A histidine is the residue to notice here: PTS EIIA proteins carry a phosphoryl group on a histidine as they pass it along. The target is the ascorbate-specific PTS system EIIA component from Coriobacteriia, perhaps one domain of it, and the binder is an antibody Fv with a heavy chain (HC) and a light chain (LC).

Target sequence: MLKDLLTTDLVSIGAHAEDWREAVRVAGGLLERAGKCDSSYTDAMIASVEKFGPYMVLEEGIAMPHAQSDGNVSEPGICVVTLAEPVKFGHEEFDPVRVLIGICAPDPKAHLAALSELSVIFECEDVVDRLCACKSAEEVLATIEALL

Starting binder (VH, then VL): VH: DVQLQESGPSLVKPSQTLSLTCSVTGDSIGFYSWSWIRKFPGNRLEYMGFVYFFGVGLYNPSLKSRISITRDTSKNQYYLDLNSVTTEDTATYYCANLTRSYWGQGTLVTVSA VL: DIVLTQSPATLSVTPGNSVSLSCRASQSVRNRLHWYQQKSHESPRLLIKYASKLESGIPSRFSGSGSGTDFTLSINSVETEDFGMYFCQQLGFLFATFGGGTKLEIK

The predicted pose of the binder on its target:
């Protein structure tokens, strides 16, 4: 399960980002430093939003950075970022974003499976407030596990 | 302006494969999800499935063994194949992008001997 | 599986009167409930998105309300062009579900 892939080194609490690009780079950076993908995957996520709009904003206050993995993802990965200040992605309904849950997978079917597994989190009404109240990566992991 | 247009046969015999094309103008099918929906006689709508921008199709479980939704981004078209049709598959078929609220005009397909 | 139940199945109304159409979900869909109008030989037309947001270009006599499992489409002062089928639709993360529809017809 994707929740078993989330470790404390894949969590960033109170991250600072001036815009949505910087926010996506924080999430992508966690996955890159953990060896899950290279920087071209993060670049792909940003390029896709620039081209097609804020598709990764899936619920009020939550973005789930993801893109087609075109050979730049070696392992499945999940990361969680809570933002110090909300960031606008340009989504007409769900802005501003306070939490990013980034994912990567080596192939498109694994990406869709990961999105499906995480949908429970996006349906929880108070998930943003709960995650933003976390004071440690361990609290984030416990919160995610309880929701899955 | 974005337009979706269904094309294909209006009459298909039982046991054959129903094949439809959706041609999209004004937007790229290389992004978002692109769906097929059908309306039966009696006005019931059924969501059949979609192709995601990665090119992977996901389908209504009731159709899973018979349905395939694929795309060709170079032609800006996506396709429905429904195998082993019966008279119960007689419906008006729509292509659509539900997140952007785009719908085709619909094409009536009748399945009869 | 999420089931959307619309009521009534048919609603007869004199133009100028107001009506309310109901949609009930078998489980919470939060605000991810949309309303469509479909006239004979036409494609579905989006009226209301996210339970209560009027789509651009739709007359203000249409409005939506509700959240969770119970939703209402209201039409204030029905006009003759409003007759036809009305569908509620939930758009989940991966799949959509449609209600059975309400036919709005002239009394």
């Amino acid at each position: 399960m994707l929740k078993d892939l989330l470790t404390t080194d894949l969590v960033s609490i109170g991250a600072h980002a001036e815009d949505w690009r910087e926010a996506v780079r924080v999430a992508g950076g966690l996955l890159e430093r953990a060896g899950k993908c290279d920087s071209s995957y993060t670049d792909a996520m940003i390029a896709s939003v620039e081209k097609f709009g804020p598709y990764m904003v899936l619920e009020e206050g939550i973005a789930m950075p993801h893109a087609q993995s075109d050979g730049n993802v070696s392992e499945p990965g999940i990361c969680v970022v809570t933002l110090a200040e909300p960031v606008k992605f340009g989504h007409e309904e769900f802005d501003p974003v306070r939490v990013l849950i980034g994912i990567c997978a080596p192939d498109p079917k694994a990406h869709l499976a990961a999105l499906s597994e995480l949908s429970v989190i996006f349906e929880c009404e108070d998930v943003v407030d709960r995650l933003c109240a976390c004071k440690s990566a361990e609290e984030v992991l416990a919160t995610i596990e309880a929701l899955l | 302006d974005v337009q979706l247009q269904e094309s294909g046969p209006s009459l298909v015999k039982p046991s054959q494969t129903l094949s439809l094309t959706c041609s999209v103008t004004g937007d790229s099918i290389g992004f978002y999800s692109w769906s097929w929906i059908r309306k039966f006689p009696g006005n019931r709508l059924e969501y059949m499935g979609f192709v995601y921008f990665f090119g992977v199709g996901l389908y209504n479980p009731s159709l899973k063994s018979r349905i395939s939704i694929t795309r060709d981004t170079s032609k800006n078209q996506y396709y429905l194949d429904l195998n082993s049709v019966t008279t119960e598959d007689t419906a008006t078929y729509y292509c659509a992008n539900l997140t952007r609220s785009y719908w085709g005009q619909g094409t009536l397909v009748t399945v009869s001997a | 599986d999420i089931v959307l139940t619309q009521s009534p199945a048919t609603l007869s109304v004199t133009p100028g009167n107001s009506v309310s159409l109901s949609c009930r979900a078998s489980q919470s869909v939060r605000n991810r409930l949309h309303w469509y109008q479909q006239k004979s030989h036409e494609s579905p037309r989006l009226l209301i998105k996210y339970a209560s947001k009027l789509e651009s270009g739709i007359p203000s006599r249409f409005s939506g309300s509700g959240s969770g499992t119970d939703f209402t489409l209201s039409i204030n002062s029905v006009e003759t062009e409003d007759f036809g089928m009305y569908f509620c639709q939930q758009l989940g993360f991966l799949f959509a579900t449609f209600g059975g529809g309400t036919k709005l017809e002239i009394k």

That histidine is H66. In the starting model HC Y52 hydrogen-bonds to it, while HC F53 and HC F54 cover its neighbours Y55, A67, Q68, P108 and H111. The light chain faces a more acidic patch, with LC R30 and LC R32 pairing with E59 and LC K53 with E93.

Binder residues always carry HC or LC; residues without a label belong to the target. Numbers run sequentially along each chain, not by an antibody scheme. Structures and binding outcomes alike are computed, with no laboratory test behind them. Each round changes the baseline, the best design so far. Try guessing before reading each answer.

## Round 1: HC V56->L

Up, down, or flat: binding after HC V56->L, in CDR-H2?

Prediction: Flat. The baseline stays as it was. HC V56 rests against P108 and L112; the longer leucine keeps P108 but loses L112. Elsewhere, LC R30 gains a hydrogen bond to the backbone of C124. One contact gone and another gained may roughly cancel.

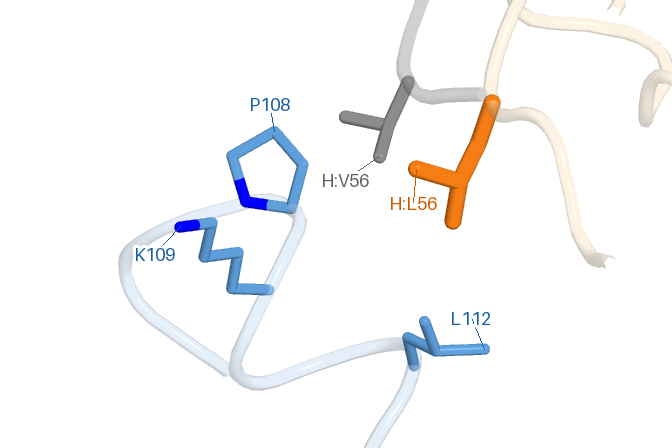
HC V56->L beside P108, K109 and L112, with the old side chain gray, the new one orange and target residues blue. Dashes in these pictures mark polar contacts in a single prediction; a bond that most other predictions lack is treated as absent in the text.

## Round 2: HC G57->A

Summarise the binding consequence of HC G57->A, one position further along CDR-H2.

Prediction: Enhanced binding. This substitution becomes part of the baseline. Neither the glycine nor the alanine steadily touches the target. At a distance, LC K49 gains a salt bridge with E93, while LC R32 loses its contact with F94. These mixed changes do not clearly explain the predicted gain.

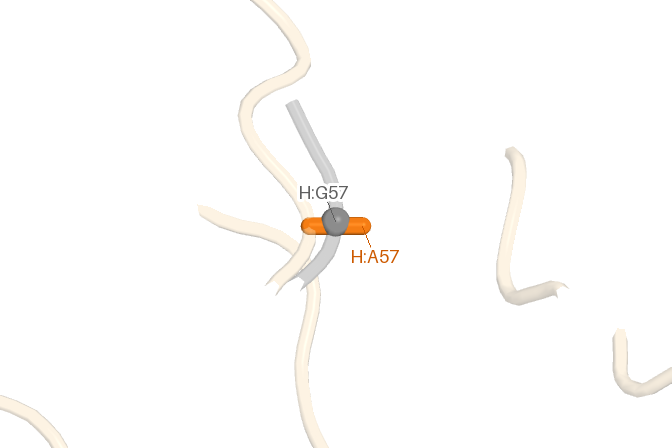
HC G57->A with the old binder laid onto the new pose; no target residue is close enough to be drawn.

## Round 3: HC S28->W/HC F54->L/HC G55->R/LC R32->L

I'm tempted to drop this four-part variant from the panel: HC S28->W in CDR-H1, HC F54->L and HC G55->R in CDR-H2, and LC R32->L in CDR-L1. Would that mean missing a better binder?

Prediction: No, drop it; binding declines by a large margin. The baseline is kept. There, HC S28 touches F52 and HC F54 covers I103 and P108, while HC G55 has no steady contact and LC R32 only grazes E123. The variant's modelled pose is too uncertain to read new contacts from, so the loss cannot be pinned on any one substitution.

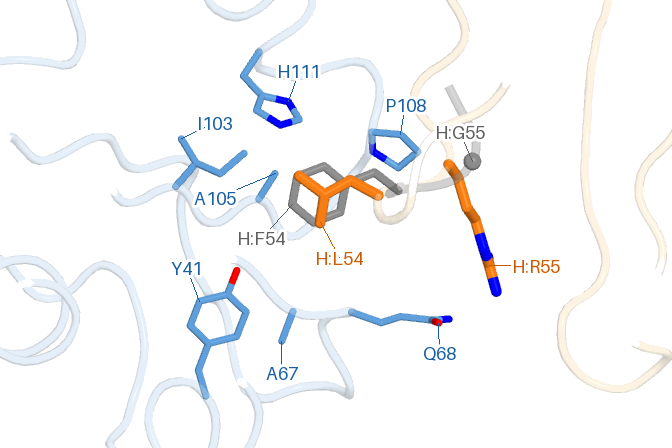
HC F54->L and HC G55->R near Y41, A67, Q68, I103, A105, P108 and H111.

## Round 4: HC Y32->R

Is the binding of the binder to the target lower or higher after HC Y32->R, in CDR-H1?

Prediction: Lower, and by a lot. The baseline is unchanged. HC Y32 lies against Y55, but the arginine finds no steady partner. The pose shifts: HC F54 trades P108 for H66, LC R30 loses its hydrogen bond to the backbone of E123, and the backbone of LC F93 loses its own bond to E123. A likely reason is that arginine, being charged, does not replace the tyrosine's aromatic contact.

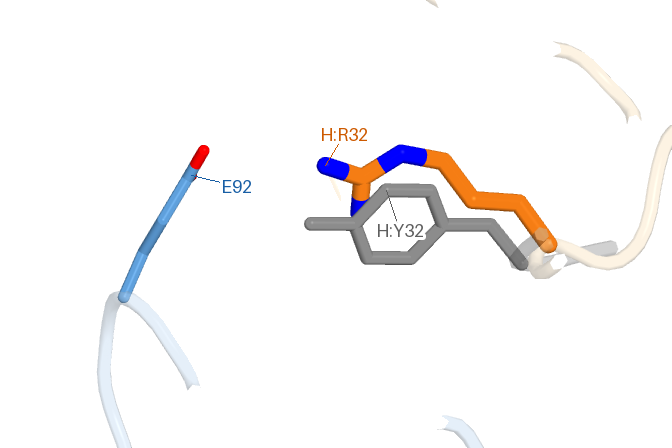
HC Y32->R with the old binder laid onto the new pose, and E92 drawn from the target.

## Round 5: HC F31->Y/HC F53->T/LC R32->Y/LC F93->Y

If HC F31->Y (CDR-H1), HC F53->T (CDR-H2), LC R32->Y (CDR-L1) and LC F93->Y (CDR-L3) went into the binder together, would the complex with the target be more or less stable?

Prediction: Less stable, by a large margin. The baseline holds. In it, HC F31 covers S48, F52 and Y55, and HC F53 covers M64, H66 and I103. LC F93 sits on L58, S119 and F122, with a backbone hydrogen bond to E123; LC R32 makes only marginal contact with E123. The new pose is not reliable enough to show what replaces these contacts, and the four effects cannot be separated.

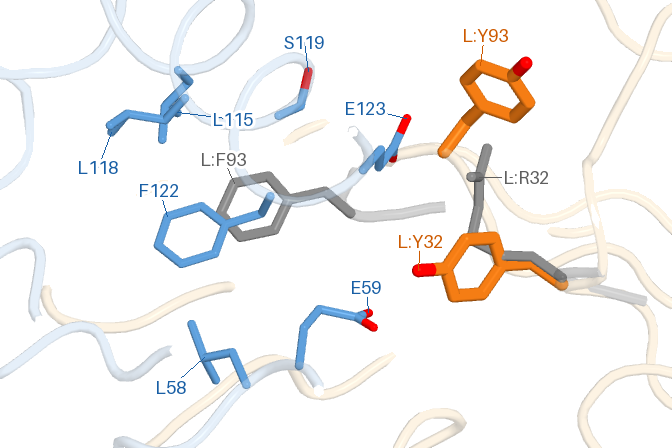
LC F93->Y and LC R32->Y, the variant laid onto the earlier pose, near L58, E59, L115, L118, S119, F122 and E123.

## Round 6: LC K53->R

Classify the effect of LC K53->R, in CDR-L2, on interface affinity: enhancing, neutral, or detrimental?

Prediction: Detrimental. The baseline keeps its lysine, which makes no steady contact in this pose. The arginine reaches more of the target, lying against E92 and forming salt bridges with E92 and E93. HC S28, however, loses its contact with F52. The contacts do not explain why the prediction falls; the round shows that added salt bridges need not bring a better result.

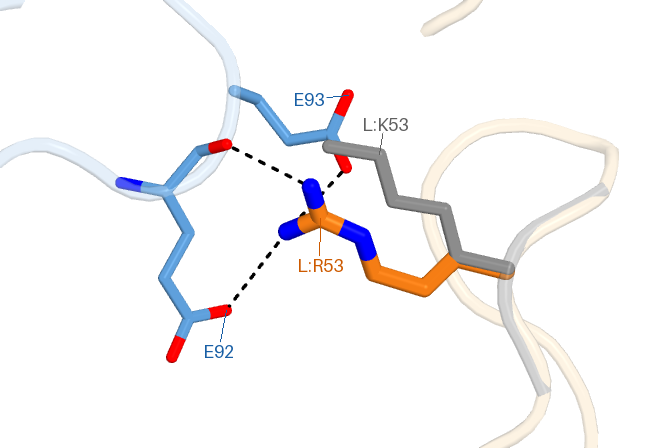
LC K53->R with the old binder laid onto the new pose, beside E92 and E93.

## Round 7: HC F31->W

Up, down, or flat: binding after HC F31->W, in CDR-H1?

Prediction: Down. The phenylalanine stays in the baseline. Tryptophan keeps its contacts with S48, F52 and Y55 and adds A67. Meanwhile HC S28 comes away from F52, and the backbone of LC F93 loses its hydrogen bond to E123. Perhaps the bulkier ring gains locally at its neighbours' expense.

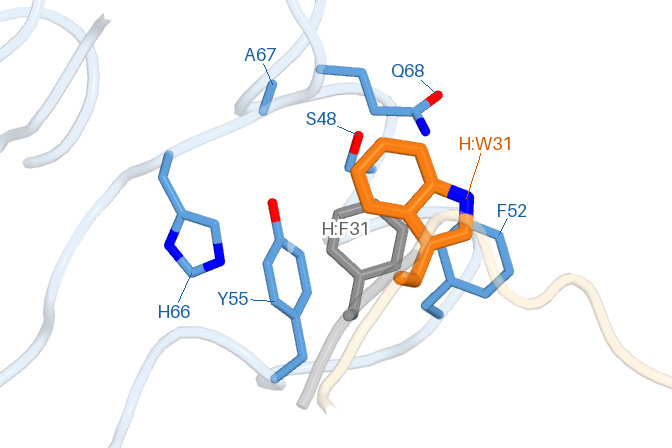
HC F31->W among S48, F52, Y55, H66, A67 and Q68.

## Round 8: LC R30->I

Summarise the binding consequence of LC R30->I, in CDR-L1.

Prediction: Reduced binding. The arginine remains in the baseline. Both side chains lie against E123, C124 and E125, but only the arginine hydrogen-bonds to the backbone of E123. LC R32 gains a bond to the backbone of F122, which is evidently not enough to rescue the prediction. Isoleucine carries no charge, a probable drawback beside two glutamates.

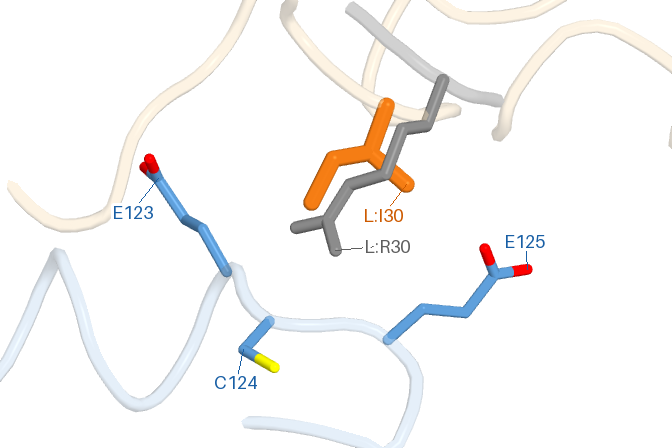
LC R30->I beside E123, C124 and E125.

## Round 9: HC I29->V/HC F31->D/LC N31->R/LC F93->I

I'm tempted to drop this combination from the panel: HC I29->V and HC F31->D in CDR-H1, LC N31->R in CDR-L1 and LC F93->I in CDR-L3. Would that mean missing a better binder?

Prediction: Yes, keep it; it binds better. All four substitutions join the baseline. HC D31 gives up S48 and Y55 but keeps F52 and forms a salt bridge with K51. LC R31, where asparagine had no steady contact, pairs with E60 and E93. LC I93 still covers L58, S119 and F122, without the former backbone bond to E123. HC V29, like the isoleucine, has no steady contact.

The pose also shifts. HC Y52 now meets L112, and HC F53 trades H66 for F52. HC F54 gains A67, while HC S28 leaves F52 and HC Y32 leaves Y55. The new opposite-charge pairs may help, but no single substitution can claim the gain.

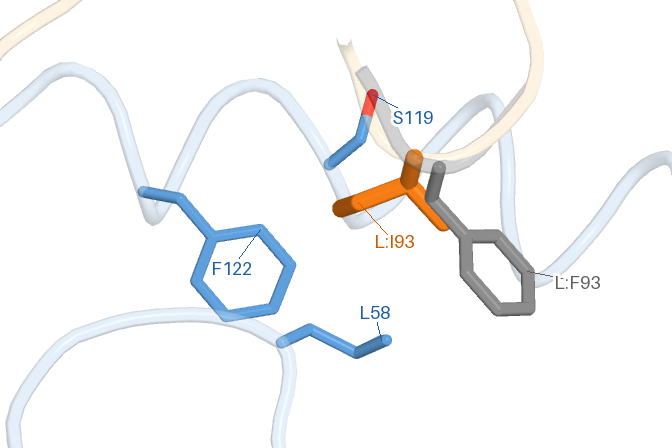
LC F93->I with the old binder laid onto the new pose, near L58, S119 and F122.

## Round 10: HC R100->N

Is the binding of the binder to the target lower or higher after HC R100->N, in CDR-H3?

Prediction: Neither; essentially the same. The baseline keeps its arginine. Neither residue has a steady contact with the target, and no other contact changes. That fits a position outside the working interface.

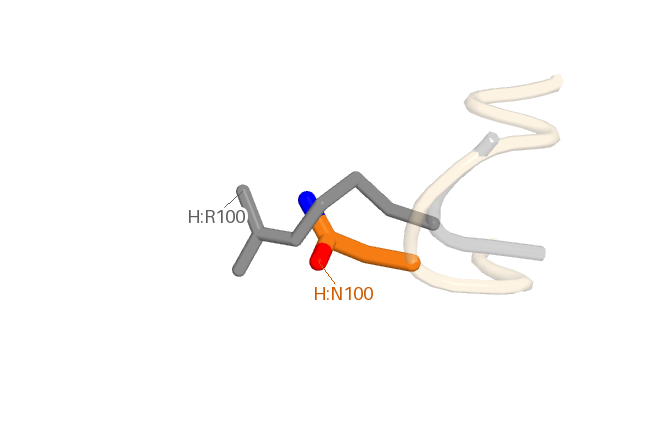
HC R100->N, with no target residue close enough to be drawn.

## Round 11: LC R32->H

If LC R32->H, in CDR-L1, went into the binder, would the complex with the target be more or less stable?

Prediction: Less stable. The baseline keeps the arginine, which now forms a salt bridge with E59 and lies against F94. Histidine still touches both, but has only a hydrogen bond to E59. LC Y50 also loses E92, and LC L94 loses L112. Histidine is usually uncharged near neutral pH, so it is probably a weaker partner for a glutamate.

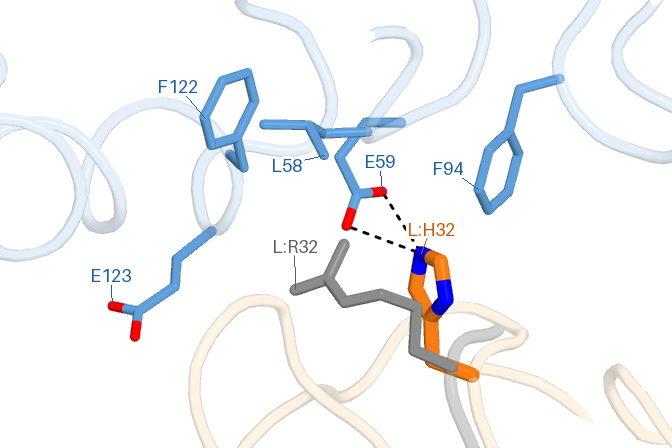
LC R32->H near L58, E59, F94, F122 and E123.

## Round 12: HC V56->A

Classify the effect of HC V56->A, in CDR-H2, on interface affinity: enhancing, neutral, or detrimental?

Prediction: Enhancing. Alanine enters the baseline. It touches the same three residues as valine: P108, K109 and L112. Around it, HC F50 gains L112, and both HC Y52 and HC F53 gain contact with H66, while HC F54 loses A67. The smaller side chain may let its larger neighbours settle better.

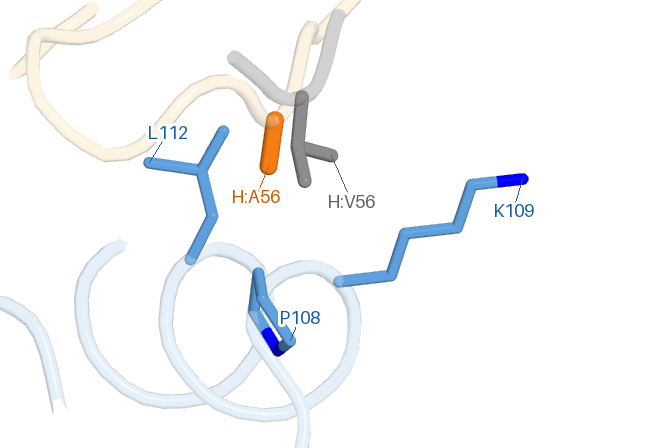
HC V56->A beside P108, K109 and L112.

## Round 13: LC R32->H

Up, down, or flat: binding after LC R32->H, now tried on the updated baseline?

Prediction: Down. The arginine stays. As before, its salt bridge with E59 gives way to a hydrogen bond, while contact with E59 and F94 persists. This time LC Y50 loses E92, and LC K53 loses its hydrogen bond to the backbone of E92. The weaker charge of histidine again offers a plausible reason.

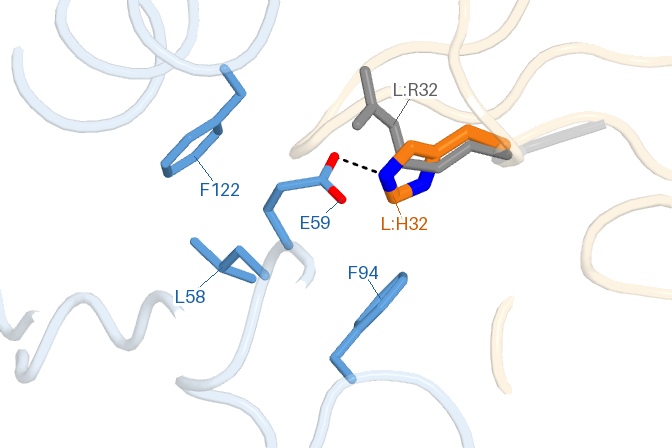
LC R32->H on the updated baseline, near L58, E59, F94 and F122.

## Round 14: HC Y32->L/HC F54->L/LC S28->D/LC L94->I

Summarise the binding consequence of combining HC Y32->L (CDR-H1), HC F54->L (CDR-H2), LC S28->D (CDR-L1) and LC L94->I (CDR-L3).

Prediction: Strongly reduced binding. The baseline is kept. HC Y32 loses F52, and its leucine replacement only grazes Y55. HC F54 covers Q68, P108, H111, L112 and L115; leucine holds just the first two. LC S28 gives up a hydrogen bond to E125, and LC I94 keeps L115 and S116 but not L112. LC R30 and LC Y50 also lose contacts, with E59 and E92. Placing an aspartate near E125 probably adds repulsion, though the separate contributions are unknown.

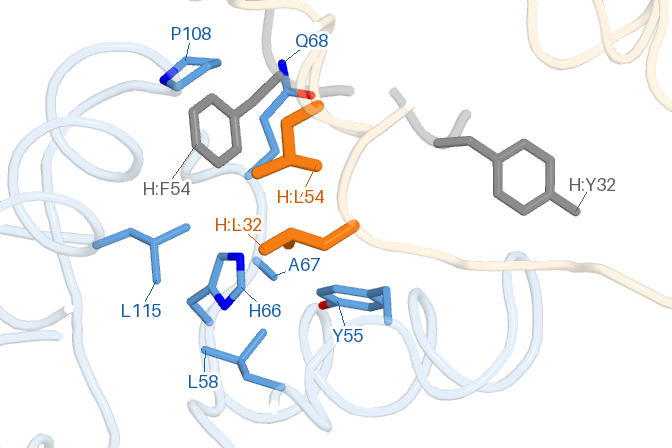
HC F54->L and HC Y32->L near Y55, L58, H66, A67, Q68, P108 and L115.

## Round 15: HC S33->D

I'm tempted to drop HC S33->D, in CDR-H1, from the panel. Would that mean missing a better binder?

Prediction: No, drop it; binding declines. The serine remains in the baseline. Neither side chain steadily touches the target, yet HC F50 loses L112 and HC F53 loses H66 and A67. The damage appears to be indirect, but the contacts do not show how it arises.

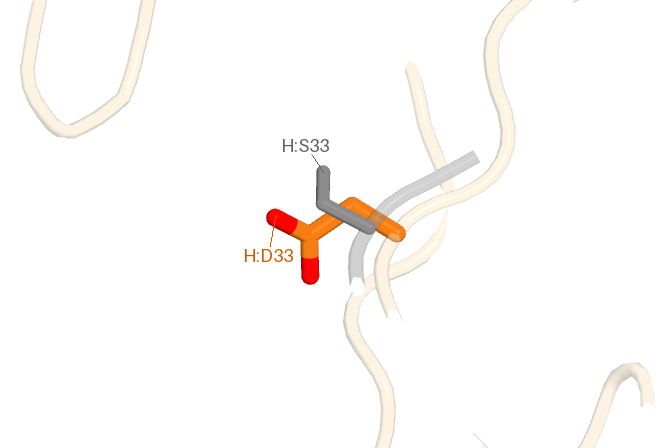
HC S33->D, with no target residue close enough to be drawn.

## Round 16: LC S52->K

Is the binding of the binder to the target lower or higher after LC S52->K, in CDR-L2?

Prediction: Neither; about the same. The baseline keeps its serine. Neither residue has a steady contact, and nothing else changes. Even on a light chain facing many glutamates, a new positive charge seems to matter little unless it reaches one.

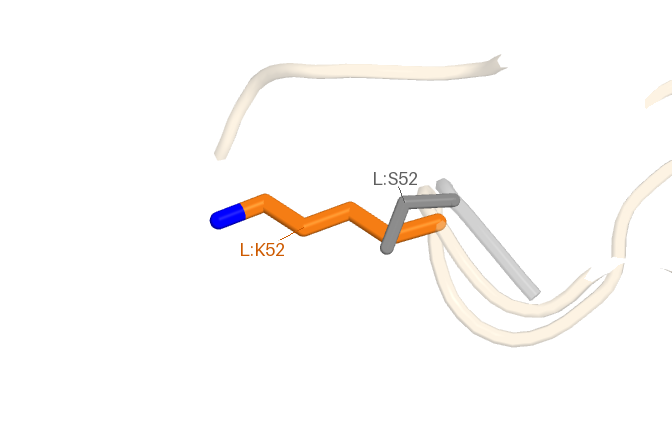
LC S52->K, with no target residue close enough to be drawn.

## Round 17: HC Y32->E/HC Y52->D/LC Y50->L/LC L94->I

If HC Y32->E (CDR-H1), HC Y52->D (CDR-H2), LC Y50->L (CDR-L2) and LC L94->I (CDR-L3) went into the binder together, would the complex with the target be more or less stable?

Prediction: Much less stable. The baseline is unchanged. HC Y32 loses F52, and HC Y52 loses both its hydrogen bond to H66 and its contact with L112. LC L50 keeps only E93 of the tyrosine's E92, E93 and F94, while LC I94 keeps only L115. HC F50 and HC F53 lose contacts too, though HC F54 gains A67. Small acidic side chains probably make poor stand-ins for tyrosines here, but the blame cannot be divided.

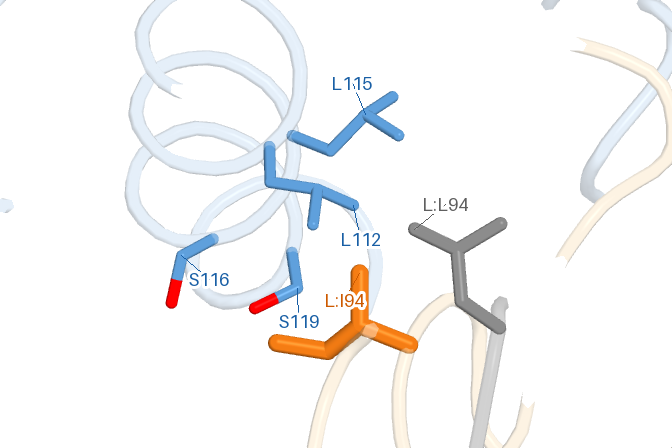
LC L94->I near L112, L115, S116 and S119.

## The final design

The best design is the baseline from round 12. It carries HC I29->V, HC F31->D, HC V56->A, HC G57->A, LC N31->R and LC F93->I, and is predicted to bind far better than the start.

Final binder (VH, then VL): VH: DVQLQESGPSLVKPSQTLSLTCSVTGDSVGDYSWSWIRKFPGNRLEYMGFVYFFGAALYNPSLKSRISITRDTSKNQYYLDLNSVTTEDTATYYCANLTRSYWGQGTLVTVSA VL: DIVLTQSPATLSVTPGNSVSLSCRASQSVRRRLHWYQQKSHESPRLLIKYASKLESGIPSRFSGSGSGTDFTLSINSVETEDFGMYFCQQLGILFATFGGGTKLEIK

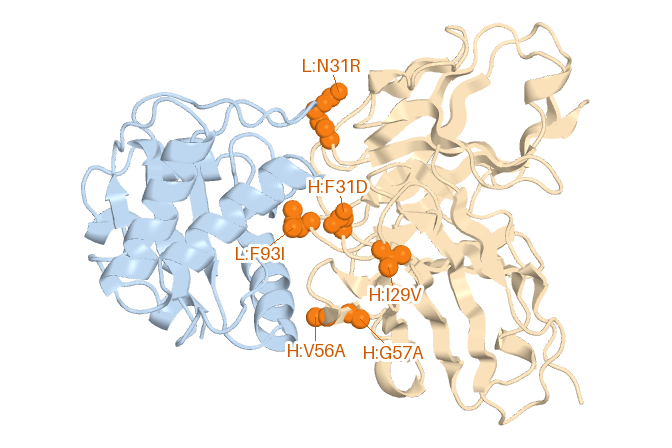
The whole final complex, target pale blue and binder pale orange, with side chains that differ from the start as orange spheres.

## What this target wants

The predictions favor an aromatic heavy-chain surface around H66. HC Y52 bonds to H66, HC F53 spans F52 to Q68, and HC F54 covers Q68, P108, H111, L112 and L115. HC Y32 is best left as tyrosine: arginine alone is predicted to be far worse, and leucine and glutamate appear only in failing combinations. Evidence for keeping HC F54 and HC Y52 also comes only from combinations.

Beside P108 and L112, small suits HC position 56: alanine is favored, while leucine brought no gain on an earlier baseline. Alanine at HC 57 is favored too, for reasons the contacts leave open. At HC 31, aspartate can pair with K51, but its benefit was seen only alongside other substitutions; tryptophan alone is predicted to be worse.

The light chain wants positive charge facing the glutamates. Keep arginine at LC 30 and LC 32, near E59, and lysine at LC 53, where even arginine is predicted to be worse. LC R31 arrived with a favorable group, but has no steady contact in the final model. LC I93 fits against L58, S119 and F122, again without isolated proof, and LC L94 is best left alone, since isoleucine appeared only in poor combinations.

Avoid aspartate at HC 33, and be wary of acidic side chains near E125. Expect little from HC R100 or LC S52, which lie away from the target. Above all, do not judge a substitution by its new contacts alone: LC K53->R and HC F31->W both gained some, and both are predicted to weaken binding.